Q: What is the target, and where does the binder sit?

A: It is an antibiotic biosynthesis monooxygenase from a Gemmatimonadaceae bacterium. The binder, a nanobody, covers a site made of helices, strands and loops. All structures and outcomes here are computed predictions, not assay results.

Q: The target sequence is: MIVVVSRFRVANGMEESVRRAFIERPHRVDRAPGFLGVEALTDREDPTIFYLVTRWTDVESFEEWYGSDEHQRSHALIPDGLKLDAGWTAVRYLLPVDSEGHEEELP

The starting nanobody, numbered sequentially, is: EVQLVESGGGLVQTGDSLRLSCAASGSIDSIAVYAWFRQAPGKQRELVARVLSARSIHYADFAKVRFTISRDTAKQTVYLQMSSLRPEDTAVYYCAVRLVFLTYWGQGTQVTVSS

Backbone model:
Amino acid sequence: MIVVVSRFRVANGMEESVRRAFIERPHRVDRAPGFLGVEALTDREDPTIFYLVTRWTDVESFEEWYGSDEHQRSHALIPDGLKLDAGWTAVRYLLPVDSEGHEEELP
Amino acid sequence: EVQLVESGGGLVQTGDSLRLSCAASGSIDSIAVYAWFRQAPGKQRELVARVLSARSIHYADFAKVRFTISRDTAKQTVYLQMSSLRPEDTAVYYCAVRLVFLTYWGQGTQVTVSS
């Protein structure tokens, strides 16, 4: 399993519109091969900061989705004119510390 | 803000090769989709190729044989090697980077292929 975290900061006061877009999202990623789940989160102290936490069976499944036309269409509700602080914005691949594929001995 | 600068365009003859470069300025993390698009006069902009990683490369059908996309991660640069150029490859070629859900575009570089 791979975790992909996208963090971004809204730079132009459109954070409420972005939050609404994620609430109303078209759920296209839910049908993507290898998709396991998504959470959209905002920072408790700074409402301009967002995290998208997605889980996938493998990197290849995420990359197929991320590079696809379906990914582009899934953001149709993102407001026109949105600006992000590019210096804050990052996409990172993460591995679970107590990992997928790890089996503990059963009692 | 991400800014993209294309270079390497120009006037060439049918059958020539040409290498386009696109350098990204600003902070980009290691995970972004780099792409080349082209737009001929009176036509819609169309994908030429995109790359996310060495294992995630896609070409439009017209580009599969004659064009190669590659990138230099350390320099934040993407390349398009074009071979066996034809007059129908004449277009403005645009570099693009998708970071999360926003696409940043370059200003374009003209490629003209004469008969």

This is the first template, meaning the best design so far. Is L52K predicted to improve its binding?

A: No, predicted binding declines. In CDR2, the binder's L52 packs against the target's E63 and Y66, while the mutant has no reliable pose. Lysine's charge may suit this packing role poorly, despite the nearby glutamate.

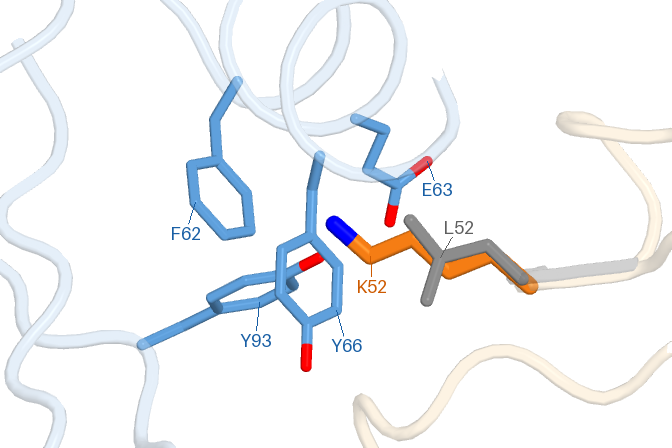
L52K laid onto the template's pose near target E63 and Y66, with the old side chain gray, the new one orange and target residues blue. Here and below, any dashes link polar atoms that lie close in one sampled model; some don't hold up in repeat predictions, and the text doesn't count them.

Q: Would S27F+F101Y likely compromise the binder's hold?

A: Unlikely; the predicted hold stays about the same. In CDR1, S27 grazes target A86 and G87, and phenylalanine finds no lasting contact. In CDR3, F101 lies among target F8, H75, I78, L82 and L84. Tyrosine trades the leucines for F22, so this mostly hydrophobic pocket seems to accept another large aromatic ring.

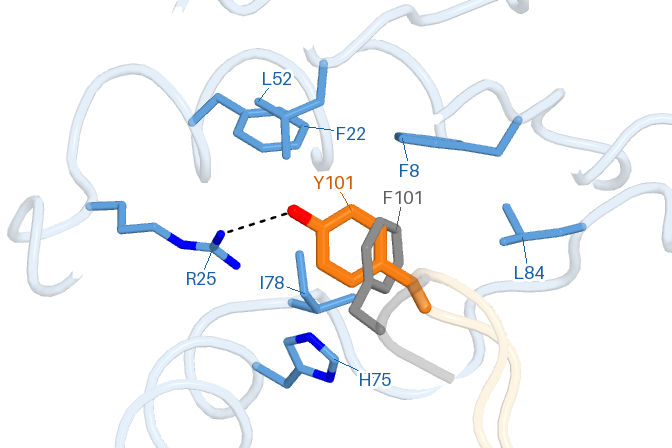
F101Y with target F8, F22, H75, I78 and L84.

Q: Say what L52D+F101H does to the interaction.

A: It is predicted to loosen it greatly, leaving no dependable pose. Aspartate could repel target E63, and histidine is smaller and more polar than the phenylalanine in the pocket. Either or both could be responsible.

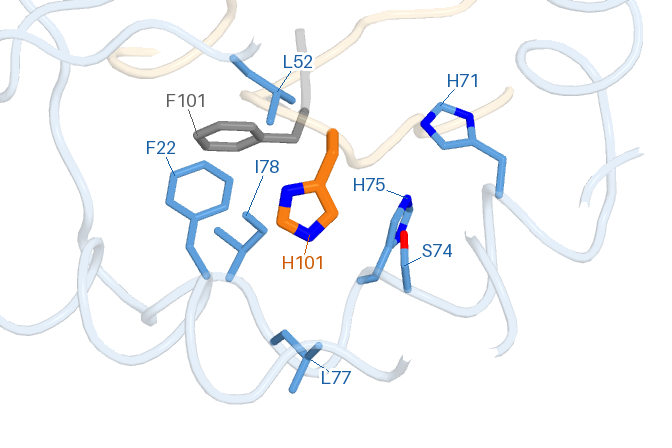
F101H with target F22, H71, H75 and I78.

Q: What does I31L+L99N do to the strength of the complex?

A: It weakens the modelled complex, and the pose becomes uncertain. The binder's I31 rests on target strand residues V91, R92 and Y93, and its L99 on target T89. Reshaping one contact and making the other polar may spoil the packing, but their effects cannot be separated.

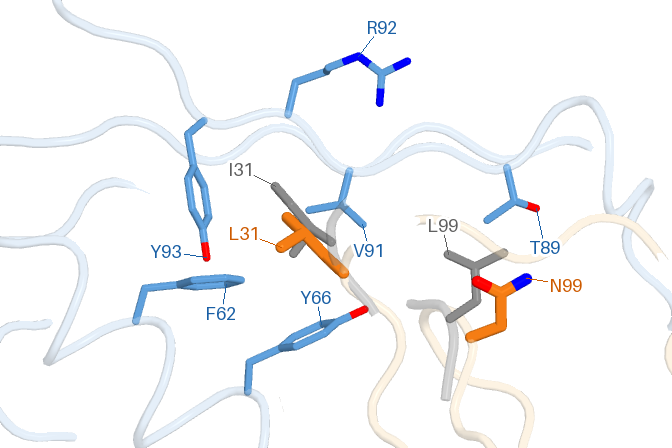
I31L+L99N with target T89, V91, R92 and Y93.

Q: Would R98E be expected to raise or lower binding?

A: Lower it, most likely. In CDR3, R98 hydrogen-bonds with target Y66 and lies against H71, while the mutant settles into no clear pose. Glutamate cannot donate a side-chain hydrogen bond to the Y66 backbone, and it brings negative charge toward an already acidic region.

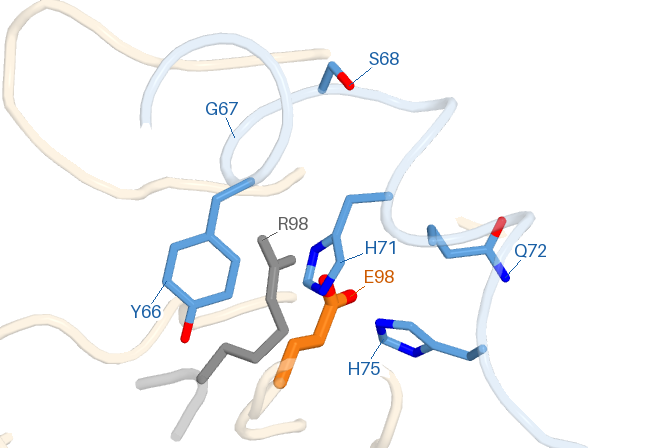
R98E with target Y66, G67, H71 and Q72.

Q: Does R55K improve predicted binding?

A: No, it is on a par. The CDR2 arginine forms a salt bridge with target E60, whereas lysine has no persistent partner. Elsewhere, binder L102 picks up target L82. The salt bridge appears dispensable.

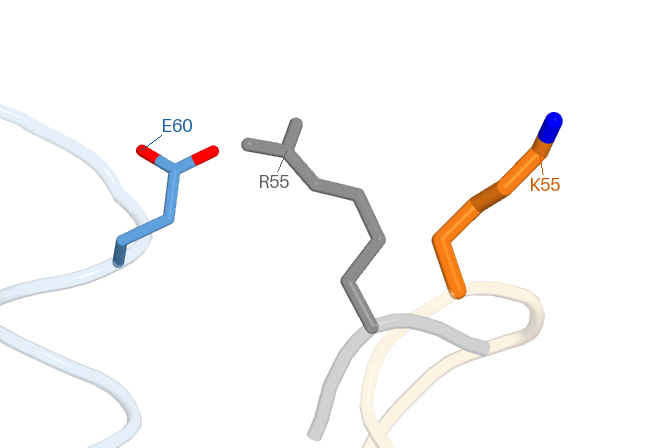
R55K with target E60.

Q: Would L52M likely compromise the hold?

A: Unlikely; the modelled hold is much the same. Methionine packs against target E63 and Y66 as leucine does, so one nonpolar side chain apparently stands in for the other.

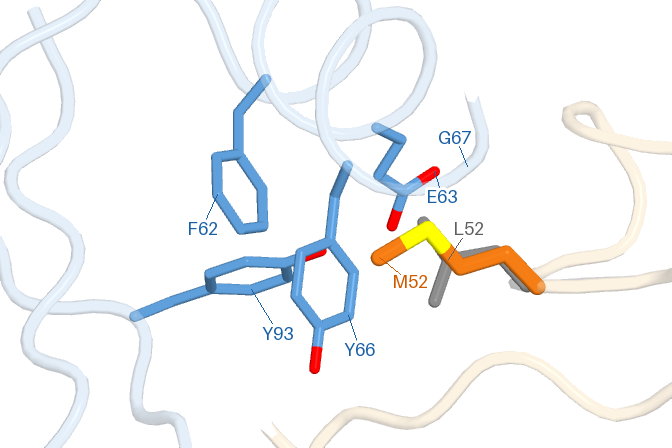
L52M with target E63, Y66 and G67.

Q: Say what D29S+T103R does to the interaction.

A: It tightens the predicted interaction, and this mutant becomes the template. In CDR1, D29 only brushes target A90 and R92, but serine packs on A90 and hydrogen-bonds to the V91 backbone. In CDR3, arginine turns threonine's glancing contact with target Q72 into a hydrogen bond. Binder R50 also gains a salt bridge with target D69, and L102 reaches target L82, while L99 leaves target T89. Both new hydrogen bonds may help, but the credit belongs to the pair.

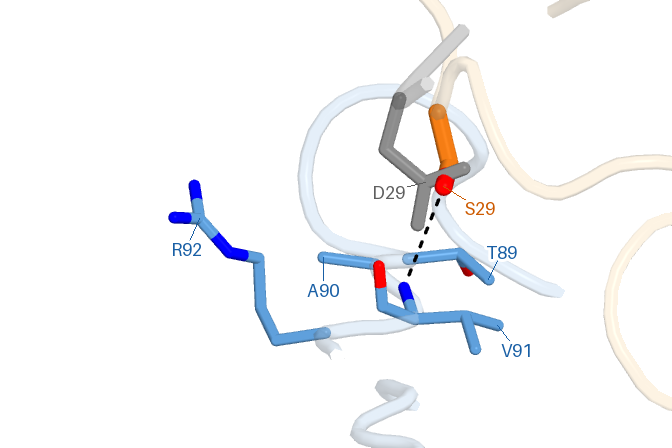
D29S with target T89, A90, V91 and R92.

Q: What does R98K do to the strength of the complex?

A: It strengthens the modelled complex and joins the template. Lysine keeps arginine's bonds to target H71 and the Y66 backbone, packs against Y66, and bonds to it through its own backbone too. Binder V33 gains target G67, though F101 and L102 lose target L84 and L82, respectively. A slimmer positive side chain may let the loop sit closer.

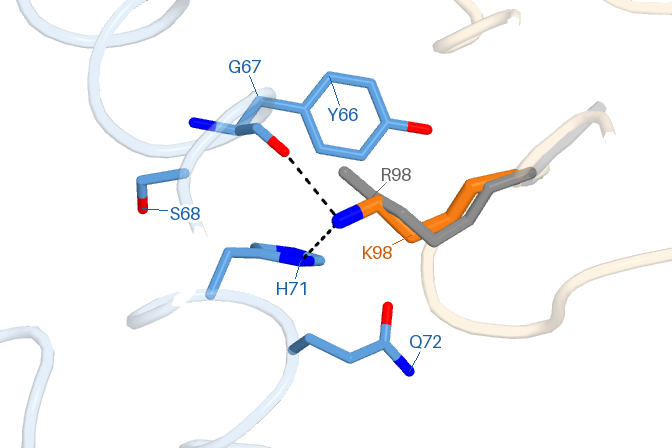
R98K with target Y66, G67, H71 and Q72.

Q: Would S29L+Y104V be expected to raise or lower binding?

A: Most likely lower it sharply, with no trustworthy pose. Leucine lacks serine's hydroxyl and could crowd target A90 and V91. The binder's Y104 only skims target L84 and A86, but replacing it might disturb CDR3, so the cause is unresolved.

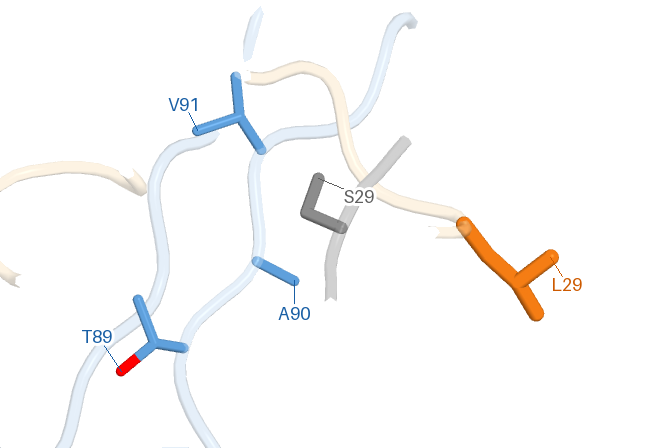
S29L with target T89, A90 and V91.

Q: Is L102I predicted to improve binding?

A: No, predicted binding is about level. Both side chains pack against target L84, a hydrophobic contact that seems to tolerate either branching pattern.

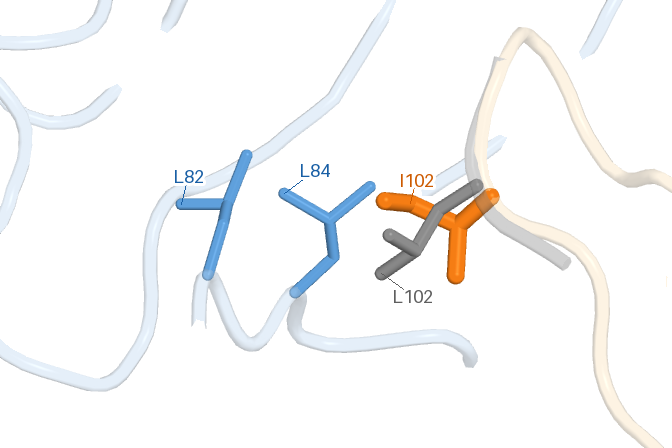
L102I with target L82 and L84.

Q: Would L52V likely compromise the hold?

A: Unlikely; the predicted hold tightens, and valine enters the template. It keeps target E63 but gives up Y66, while binder K98 gains a hydrogen bond to target Q72. A smaller nonpolar residue may help the binder settle against the helices, though the contacts do not establish that.

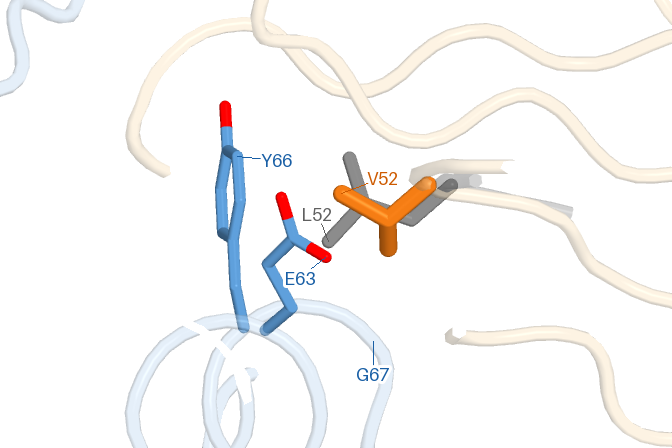
L52V with target E63, Y66 and G67.

Q: Say what V33I does to the interaction.

A: It loosens the predicted interaction substantially. In CDR1, valine packs against target Y66 and G67, but isoleucine keeps only Y66. Binder K98 loses its backbone bond to Y66, and S29 slips off target A90. Despite new contacts from binder I31 and R50, the extra carbon seems to wedge a close fit apart.

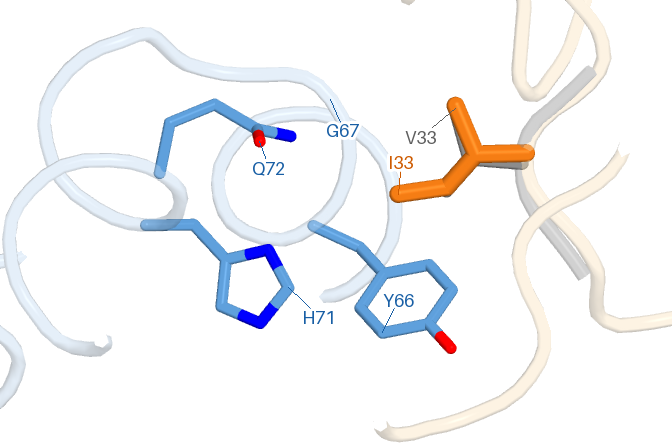
V33I with target Y66, G67, H71 and Q72.

Q: What does S29T+H58Y do to the strength of the complex?

A: It greatly weakens the modelled complex. Threonine loses serine's contacts with target A90 and V91. In CDR2, H58 hydrogen-bonds to target E64, while tyrosine finds no steady partner. Binder S30 takes over packing on A90, but either loss could explain the decline.

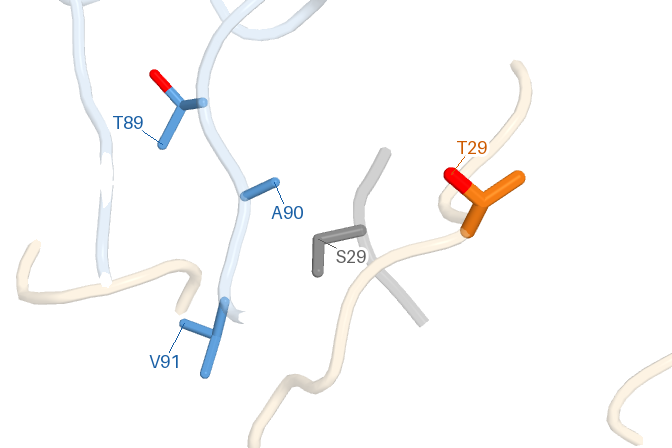
S29T with target T89, A90 and V91.

Q: Would S29T alone be expected to raise or lower binding?

A: Lower it steeply, most likely, so this substitution is damaging even without H58Y. Threonine merely grazes target R92, the V91 bond disappears, and binder K98 loses its backbone bond to target Y66. Since the hydroxyl remains, the added methyl probably does not fit beside the strand.

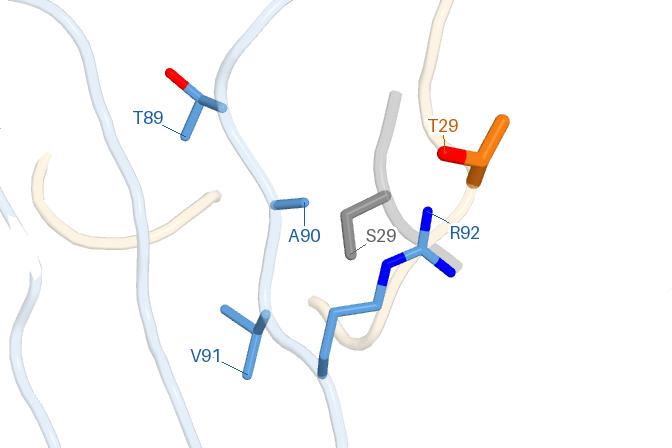
S29T with target A90, V91 and R92.

Q: Does V100L improve predicted binding?

A: No, it declines markedly. In CDR3, valine packs on target S6 while its backbone bonds to Y66 and H71. Leucine also reaches target F8, T89 and V91, but those bonds vanish, as does binder K98's backbone bond to Y66. The added bulk probably displaces the loop, costing more than the packing gains.

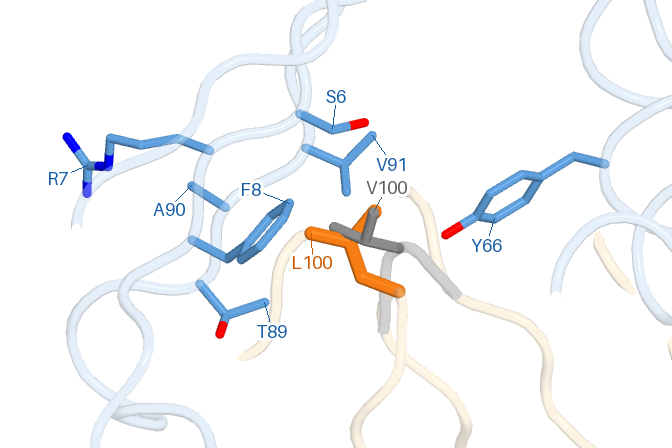
V100L with target S6, F8, Y66, T89 and V91.

Q: Would S27N+R50N likely compromise the hold?

A: Yes, severely, by prediction. Position 27 still just skims target A86 and G87. In CDR2, asparagine keeps R50's bond to the target G67 backbone but loses the packing. Binder K98 also loses its side-chain bond to target Y66 and its packing on H71. Shortening R50 is the likelier cause, though it is not isolated.

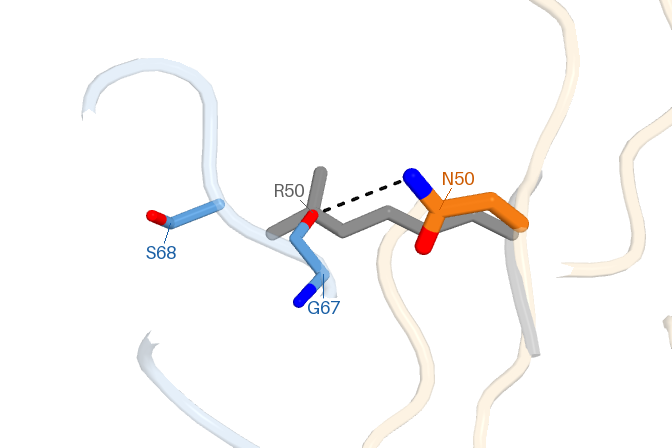
R50N with target G67 and S68.

Q: Which design is best overall?

A: The template carrying D29S+L52V+R98K+T103R, which is predicted to bind far better than the start, with a confidently modelled interface.

Its sequence is: EVQLVESGGGLVQTGDSLRLSCAASGSISSIAVYAWFRQAPGKQRELVARVVSARSIHYADFAKVRFTISRDTAKQTVYLQMSSLRPEDTAVYYCAVKLVFLRYWGQGTQVTVSS

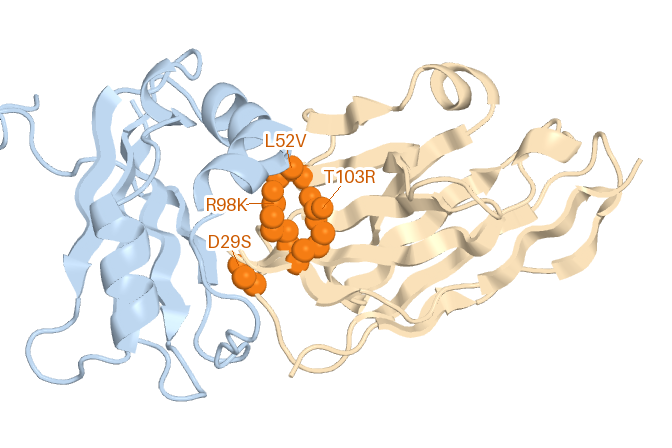
The whole final complex, with the target pale blue, the binder pale orange and the side chains that differ from the start as orange spheres.

Q: What does this target want from a binder?

A: The predictions favor a close fit around target Y66, G67 and H71. That means a slim, positive lysine at binder position 98, compact valines at 33 and 100, and probably arginine at 50. Position 52 does best with a small nonpolar side chain against target E63, beside hydrogen bonds from binder S53 and H58 to target E63 and E64.

On the target's strand, they favor serine at binder position 29 and retaining I31. In CDR3, they support a large aromatic at 101 for the pocket around target F8 and I78, leucine at 99, leucine or isoleucine at 102, and arginine at 103 toward target Q72.

They disfavor extra bulk at binder positions 29, 33 and 100, charge at 52, and an acid at 98. Added contacts do not appear to repay the loss of CDR3's hydrogen bonds to target Y66.